# Mutational analysis of a minibinder against a DUF4189 domain-containing protein

The target was a DUF4189 domain-containing protein from *Simonsiella muelleri*. Its binding site poses a mixed chemical problem. An exposed strand offers backbone groups for hydrogen bonding, but its side chains alternate between greasy and basic. Beside it lie loops rich in proline and aliphatic residues, which favour nonpolar contact, interrupted by polar groups that lose water when covered and need some compensation. A binder must therefore pair with the strand, answer its positive charge and cover the loops, all in one pose.

The structures and the rankings alike were computed: they reflect predicted interface quality, and no experiment stands behind them.

Target sequence: MKHLDKMTKFCFAGYLLTLSTFTLACNPGQGSGQCGYYDNSGYHNAPIGSYSGNNYKQPTRVIKLPSRYGAVAWSEGGGSGMSHNRLSEKEAAEAAMQYCKNAGGLKCVIAAEVRNSCIAISTGQAKNGSGPYGNVATGQPEDTAIQNAINKCKASGFSDCKILDVSCSIPTLP

Starting minibinder, 63 residues: MEKKKYTIYRFDKNGKLLDSKIAKLSLEELIKLNKKYKEKDPDAYIVYVIDGGDEPIYIELLN

A model of the two together, with the target as the first chain:
Amino acid sequence: MKHLDKMTKFCFAGYLLTLSTFTLACNPGQGSGQCGYYDNSGYHNAPIGSYSGNNYKQPTRVIKLPSRYGAVAWSEGGGSGMSHNRLSEKEAAEAAMQYCKNAGGLKCVIAAEVRNSCIAISTGQAKNGSGPYGNVATGQPEDTAIQNAINKCKASGFSDCKILDVSCSIPTLP
Amino acid sequence: MEKKKYTIYRFDKNGKLLDSKIAKLSLEELIKLNKKYKEKDPDAYIVYVIDGGDEPIYIELLN
Repeated sequence: MKHLDKMTKFCFAGYLLTLSTFTLACNPGQGSGQCGYYDNSGYHNAPIGSYSGNNYKQPTRVIKLPSRYGAVAWSEGGGSGMSHNRLSEKEAAEAAMQYCKNAGGLKCVIAAEVRNSCIAISTGQAKNGSGPYGNVATGQPEDTAIQNAINKCKASGFSDCKILDVSCSIPTLP
Repeated sequence: MEKKKYTIYRFDKNGKLLDSKIAKLSLEELIKLNKKYKEKDPDAYIVYVIDGGDEPIYIELLN
């Protein structure tokens, strides 16, 4: 699925050479009344004067992208799994659980889930020398998730805190 | 116009992440910034993730 996502995104972007001619203010199939832009409140039609006046040469369109999901699963006694860029929360969780089981986890549970964000796993050592112990945190962008995971590890009283893994779930194509 | 906190992800044409950064911008400012990015690298994908849970956005230049 990851390979298809990349190829789909690439091909989709290639198709969206949409008329790289710079000749149309609107995407094909939108109709003239739908020339405008998206913001957080939805689609806004361009004022009629925007396309007939000299003040507007190149309008923009804001496209909302489908969410991408990621998860971490882990098991007491070892084993963990991380998924990213899945199309649903359920799919991300199922993948993380499967990865955790494949890594030898006997009682895998979901430790974190994200939508359009990043997850990082850190590890550290307990003062009694046991370990390593895992910590999971989220954040955006990647460096924030990393720092949050390190901070959580330190706040739990562990030493030698370091990043085991990190991933981000971010859509790259409409 | 209301300013929002965006995390800006730039990807190359193959989907490789080039960089990311945070900016607090109005939508007008974001559209202007997007135009600058596309002028420098027309093949790049730029995804804007909005703090607070709204759907990520892509800004398309229409011609």

In the starting model, the binder's final strand ran along the target's Thr60 to Leu65, with backbone hydrogen bonds from binder Tyr58 to target Ile63 and from binder Glu60 to target Arg61. Binder residues Thr7, Tyr9, Phe11, Val47 and Val49 covered target Gln140, Pro141 and the segment from Ile170 to Thr172. Each mutant below was built on the working design, the best-ranked design so far, and replaced it only if it ranked higher.

## 1. Positions 55 and 60

The first mutant carried tyrosine in place of Glu55 and aspartate in place of Glu60. Glu55, in a loop, had only marginal contact with the target. Glu60, on the last strand, paired with target Arg61 through backbone hydrogen bonds and a salt bridge, and also packed against target Ile63. The mutant ranked far worse than the starting design, which remained the working design. The model no longer placed either new residue reliably. Aspartate keeps the negative charge but is shorter, which may have weakened its reach to Arg61; the share due to Tyr55 is unknown.

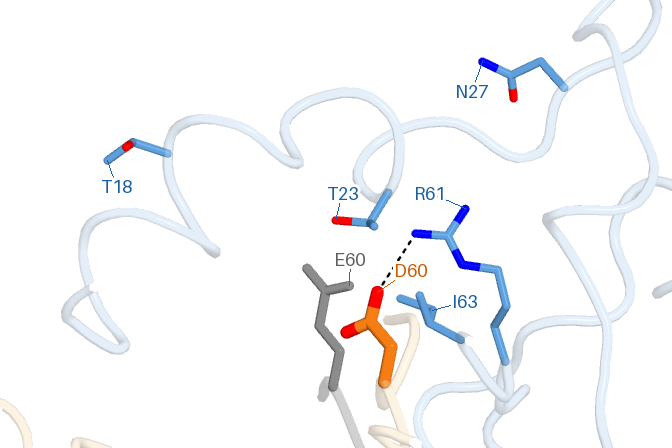
Aspartate in place of binder Glu60, near target Arg61 and Ile63, with the old side chain in gray, the new one in orange and target residues in blue. In every panel, a dashed line is a polar contact in that particular model; the text counts only contacts that most of the models share.

## 2. Positions 59 and 60

Here leucine took the place of Ile59 and threonine that of Glu60. Ile59 had packed on target Thr60, next to the Glu60 contacts with target Arg61. This mutant, too, ranked far lower, and the working design was unchanged. Leu59 reached target Val62 as well as Thr60, and Thr60 of the binder kept the backbone pairing with target Arg61, but the salt bridge was gone. Loss of the negative charge opposite arginine is a plausible cause, though the leucine mutation and a shift in pose cannot be separated from it.

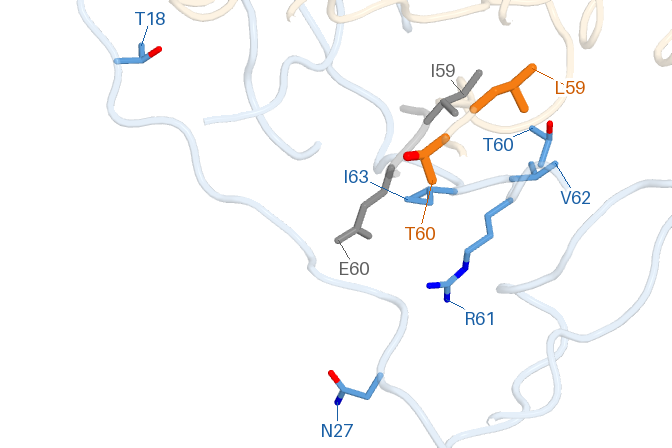
Leucine in place of binder Ile59 and threonine in place of binder Glu60, beside target Thr60, Arg61, Val62 and Ile63.

## 3. Positions 49 and 53

The third mutant had alanine in place of both Val49 and Gly53. Val49, on the third strand, packed on target Gln140 and Ile170; Gly53, in a loop, gave a backbone hydrogen bond to target Arg115. The mutant ranked worse, so neither mutation was kept. Ala53 retained the backbone bond, whereas Ala49 made only slight contact with Gln140. The smaller side chain probably left the nonpolar surface around Ile170 less well covered, although the whole pose also moved.

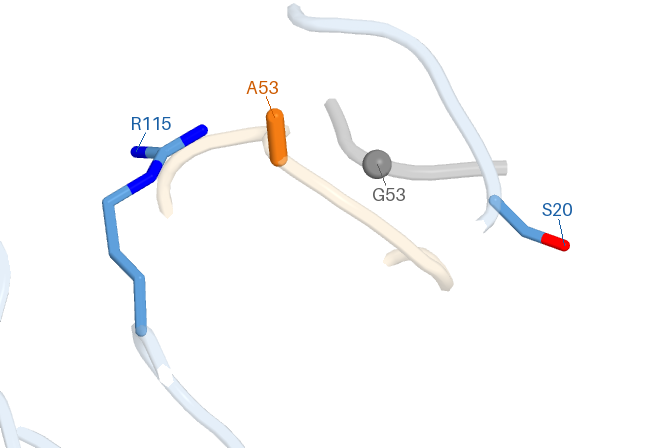
Alanine in place of binder Gly53, near target Arg115.

## 4. Positions 49 and 61

Methionine in place of Val49 was combined with tryptophan in place of Leu61. Val49 still had its contacts with target Gln140 and Ile170, while Leu61 only grazed the target's Gln58 to Thr60. The outcome was a far lower rank, and the working design stood. Yet Met49 touched more of the target, adding Asn116 and Pro171, and Trp61 packed on Gln58 and Thr60. The listed contacts do not explain the drop; the pose had shifted, and binder Ile31 lost its packing on target Thr60.

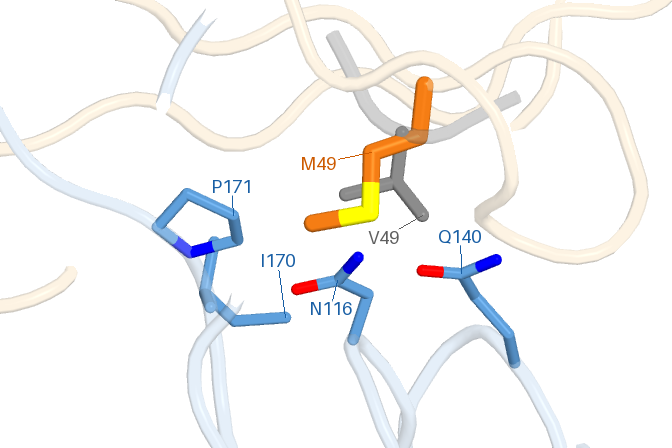
Methionine in place of binder Val49, near target Asn116, Gln140, Ile170 and Pro171.

## 5. Positions 11 and 58

This mutant carried threonine in place of Phe11 and tryptophan in place of Tyr58. Phe11 had packed on target Ile170 and Thr172; Tyr58 combined backbone pairing to target Ile63 with packing on Ile63 and Leu65. It ranked worse than the working design, which was retained. Trp58 kept those contacts and added target Leu173, but Thr11 lost steady contact with the target. Replacing a large aromatic ring with a small polar side chain is the likelier weakness, though the mutations were not tested apart.

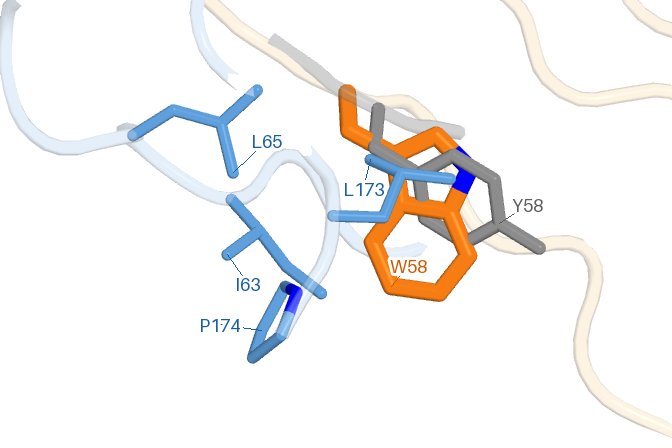
Tryptophan in place of binder Tyr58, near target Ile63, Leu65 and Leu173.

## 6. Positions 49 and 59

Serine replaced Val49 and aspartate replaced Ile59. The two original residues supplied nonpolar packing at separate places, Val49 on target Gln140 and Ile170, and Ile59 on target Thr60. The mutant fell far below the working design, which was not altered. No reliable placement of the binder emerged from the model. Both mutations exchanged a nonpolar side chain for a polar or charged one, a probable cost at packed positions, but the individual contributions remain unresolved.

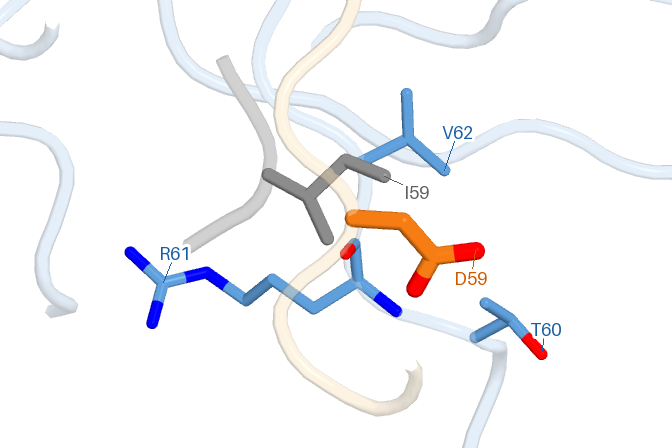
Aspartate in place of binder Ile59, near target Thr60, Arg61 and Val62.

## 7. Positions 9 and 14

The next mutant had glutamate in place of Tyr9 and aspartate in place of Asn14. Tyr9, on the first strand, packed on target Gln140, Pro141 and Ile170, while Asn14, in a loop, had no steady contact. It ranked far worse, and the working design was kept. The predicted complex lost its well-defined pose. Glutamate lacks the aromatic ring and brings a charge to a largely nonpolar patch, which may account for much of the loss.

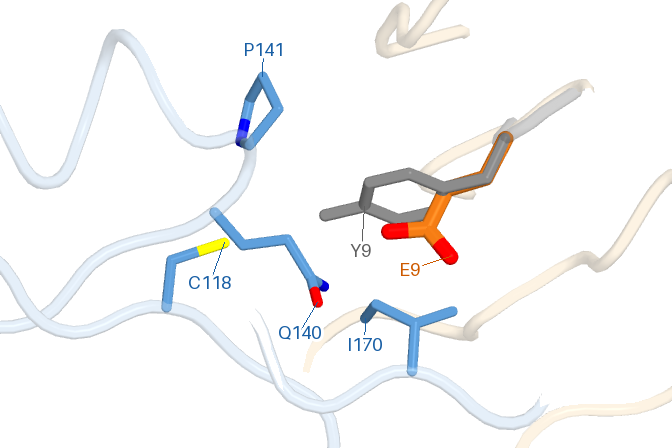
Glutamate in place of binder Tyr9, laid onto the earlier design's pose, near target Cys118, Gln140, Pro141 and Ile170.

## 8. Positions 9 and 57

Leucine in place of Tyr9 was paired with alanine in place of Ile57. Tyr9 had the loop contacts just described; Ile57 packed on target Val62, Ile63 and Lys64. Again the mutant ranked far lower and was set aside, with the binder's placement uncertain. Leucine is nonpolar but has neither tyrosine's ring nor its hydroxyl, and alanine offers much less surface than isoleucine. Reduced packing at both sites is a reasonable inference, without assigning the loss to either.

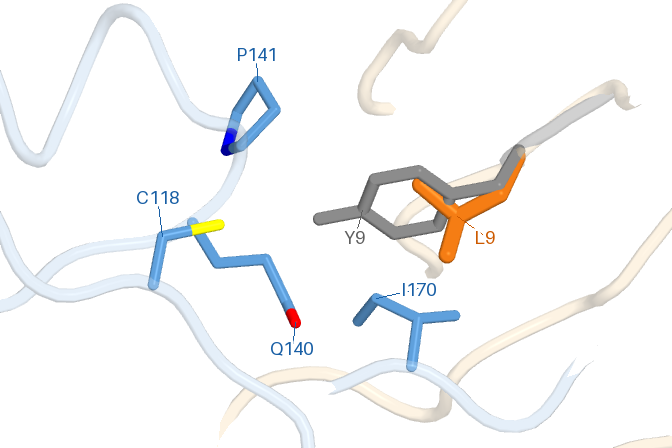
Leucine in place of binder Tyr9, laid onto the earlier design's pose, near target Cys118, Gln140, Pro141 and Ile170.

## 9. Positions 22 and 48

Leucine took the place of Ile22, which packed on target Pro141, and phenylalanine that of Tyr48, which had no steady target contact. This mutant ranked better and became the working design, so Leu22 and Phe48 were carried forward. Neither new side chain gained direct contact: Leu22 only brushed Pro141. With a shift in pose, however, binder Tyr9 packed on target Cys118, Ser20 hydrogen-bonded to the backbone of target Glu142, and Asp54 formed a salt bridge with target Arg115. The improvement seems to have come through the pose, but which mutation caused it is unclear.

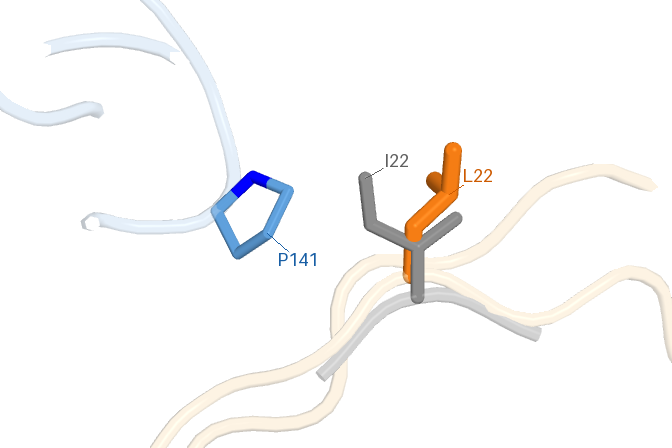
Leucine in place of binder Ile22, with the old binder laid onto the new pose, near target Pro141.

## 10. Positions 35 and 56

Proline in place of Lys35 was joined by isoleucine in place of Pro56. Helical Lys35 lay at the margin of target Gln58. Pro56, in a loop, paired with the backbone of target Leu65 and packed on target Asn116 and Pro171. The mutant ranked far worse than the new working design, which was kept, and its pose could not be modelled with confidence. Proline commonly disrupts helices, a likely problem at position 35; the effect of Ile56 is not separable.

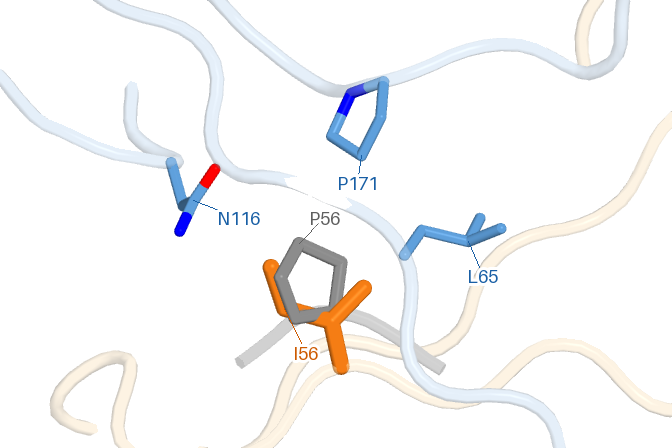
Isoleucine in place of binder Pro56, laid onto the earlier design's pose, near target Leu65, Asn116 and Pro171.

## 11. Positions 12 and 54

Serine replaced Asp12, a loop residue without steady contact, and phenylalanine replaced Asp54, which held the salt bridge to target Arg115. The mutant ranked higher, and both mutations entered the working design. Ser12 still made no steady contact. Phe54 packed on Arg115 in place of the charge pairing, and binder Pro56 now packed on target Leu65. An aromatic ring can pack well against arginine's long side chain, which may have helped, but the part played by Ser12 was not isolated.

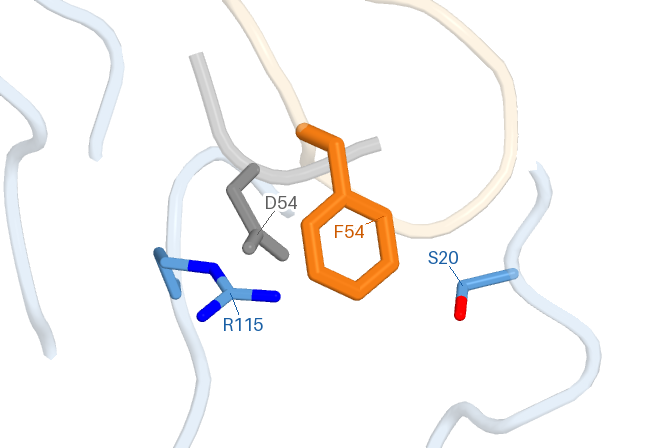
Phenylalanine in place of binder Asp54, with the old binder laid onto the new pose, near target Arg115.

## 12. Positions 7 and 35

This mutant had leucine in place of Thr7 and histidine in place of Lys35. Thr7 packed on target Gln140 and Pro141. Lys35, in the working design as it now stood, hydrogen-bonded through its side chain to the backbone of target Gln58. The mutant ranked far lower, leaving the working design in place. Leu7 preserved the old contacts, but His35 turned to target Tyr56, and binder Val49 lost its packing on target Gln140 and Ile170. Histidine's shorter side chain may not have replaced lysine's hydrogen bond, although the pose shift clouds the comparison.

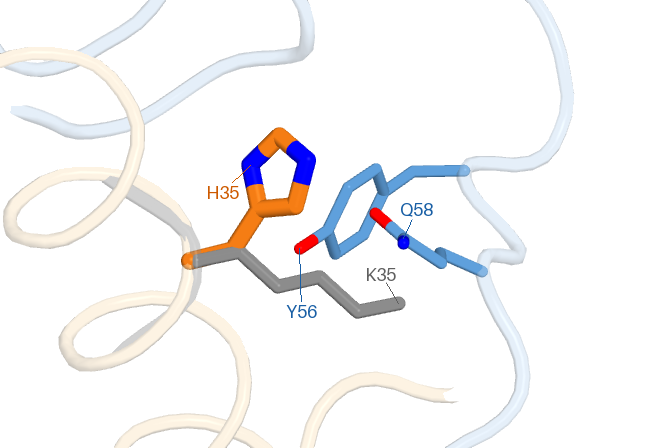
Histidine in place of binder Lys35, with the old binder laid onto the new pose, near target Tyr56 and Gln58.

## 13. Positions 47 and 53

Tryptophan in place of Val47 accompanied leucine in place of Gly53. Val47 sat against target Leu65, Ile170 and Pro171, and Gly53 made backbone hydrogen bonds to target Arg115 and Asn116. The mutant ranked far worse and did not displace the working design. Its modelled pose was unreliable. Both mutations added considerable bulk, so crowding is a plausible explanation, but neither was tested alone.

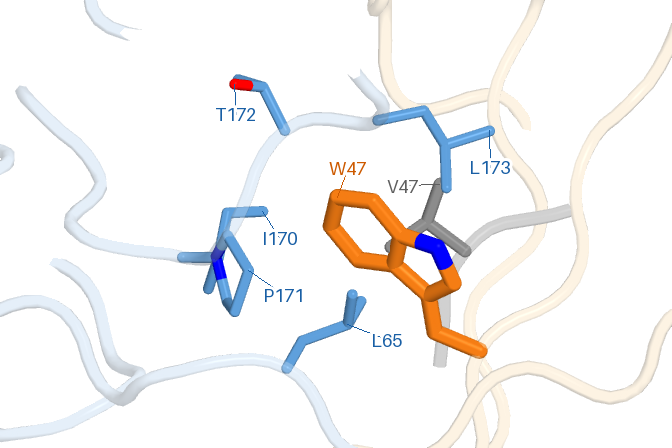
Tryptophan in place of binder Val47, near target Leu65, Ile170, Pro171, Thr172 and Leu173.

## 14. Positions 35 and 60

Arginine took the place of Lys35 and alanine that of Glu60. Lys35 bonded to the backbone of target Gln58, and Glu60 again held its backbone bonds, packing and salt bridge at target Arg61. A far lower rank followed, and the working design was unchanged. Arg35 kept the hydrogen bond to Gln58, while Ala60 kept only the backbone pairing with Arg61. The lost salt bridge is the more visible deficit, so it probably contributed, though a cost from Arg35 cannot be excluded.

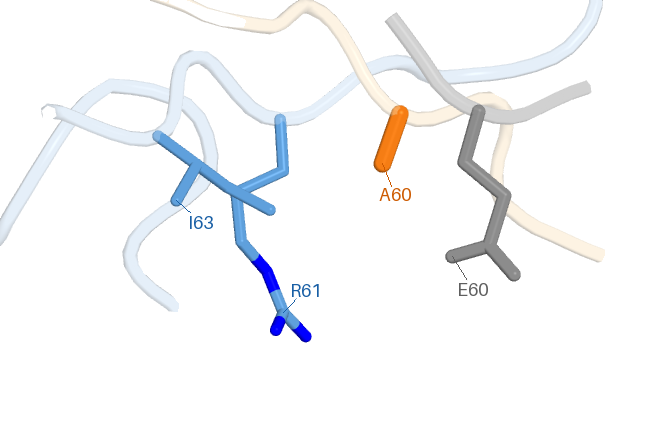
Alanine in place of binder Glu60, near target Arg61 and Ile63.

## 15. Positions 7 and 15

Asparagine replaced Thr7, which packed on target Gln140 and Pro141, and tyrosine replaced Gly15, a loop residue at the edge of target Thr172. The mutant ranked far below the working design, which was retained. Asn7 kept Gln140 but lost Pro141, Tyr15 gained packing on Thr172, and binder Val49 lost its contact with target Ile170. Asparagine's greater polarity may suit proline poorly, but these modest changes do not fully explain so large a drop.

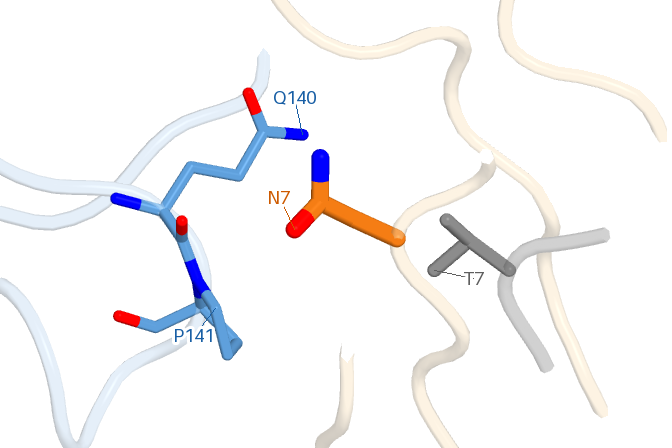
Asparagine in place of binder Thr7, near target Gln140 and Pro141.

## 16. Positions 50 and 53

Glutamate in place of Ile50 was combined with aspartate in place of Gly53. Ile50 made marginal contact with target Gln140; Gly53 supplied the backbone hydrogen bonds to target Arg115 and Asn116. The mutant ranked about level with the working design, which was therefore kept. Asp53 retained the backbone bond to Arg115, and the backbone of Phe54 now bonded to both target residues. Against this, Phe54 lost its packing on Arg115, and binder Tyr9 and Tyr58 each lost a packing contact. These gains and losses may have offset one another.

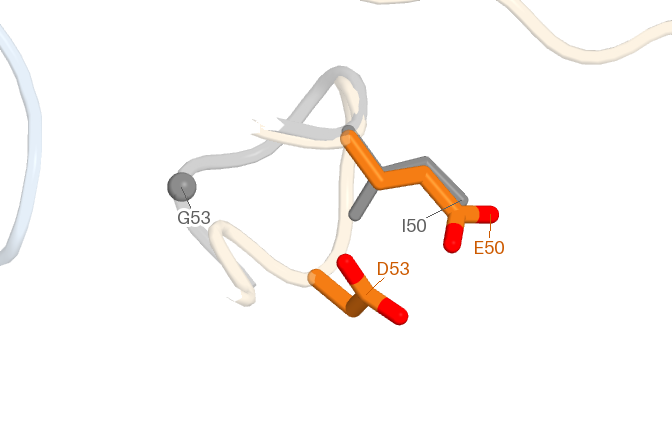
Glutamate in place of binder Ile50 and aspartate in place of binder Gly53, with the old binder laid onto the new pose and no target residue close enough to be drawn.

## The final design

The best-ranked design was the mutant of section 11. It differed from the start by Ser12, Leu22, Phe48 and Phe54, and it ranked better than the start, with a confidently predicted interface.

Final sequence: MEKKKYTIYRFSKNGKLLDSKLAKLSLEELIKLNKKYKEKDPDAYIVFVIDGGFEPIYIELLN

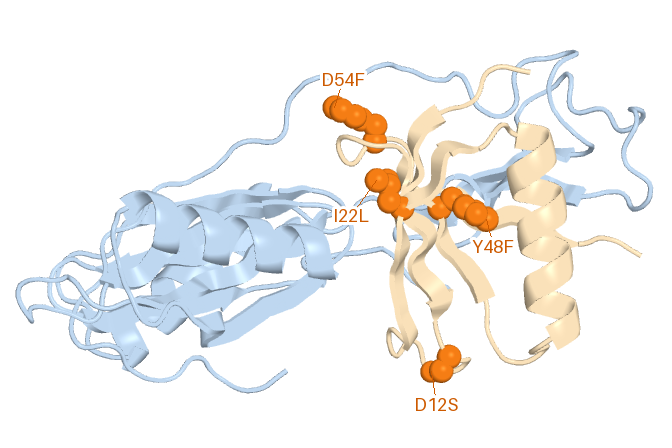
The whole final complex, with the target in pale blue, the binder in pale orange and the side chains that differ from the start as orange spheres.

## What this target wants from a binder

The predictions favoured a binder whose last strand pairs with the target's Thr60 to Leu65. Glutamate at position 60 suited target Arg61: aspartate, threonine and alanine all accompanied large losses, each alongside another mutation. Backbone pairing alone was evidently not enough. Nonpolar residues were favoured at 57 and 59, but even leucine at 59 appeared in a mutant that ranked far lower.

Over the target's loops, the predictions favoured tyrosine at 9, phenylalanine at 11 and valine at 47 and 49. At 49, alanine, serine and methionine all occurred in lower-ranked mutants, so neither trimming nor enlarging that side chain found support. Threonine at 7 and lysine at 35 were also best left alone, although their replacements were never tested singly. Near target Arg115, phenylalanine at 54 was part of an improvement, while position 53 tolerated aspartate in one mutant but not leucine in another.

The predictions advised against charge or lost bulk at packed positions, proline in the helix, and large side chains in close-fitting places. They also showed that more contacts need not mean a higher rank, and that residues with little direct contact can accompany an improvement. Because every mutant carried two mutations, these preferences remain provisional until each is tested alone.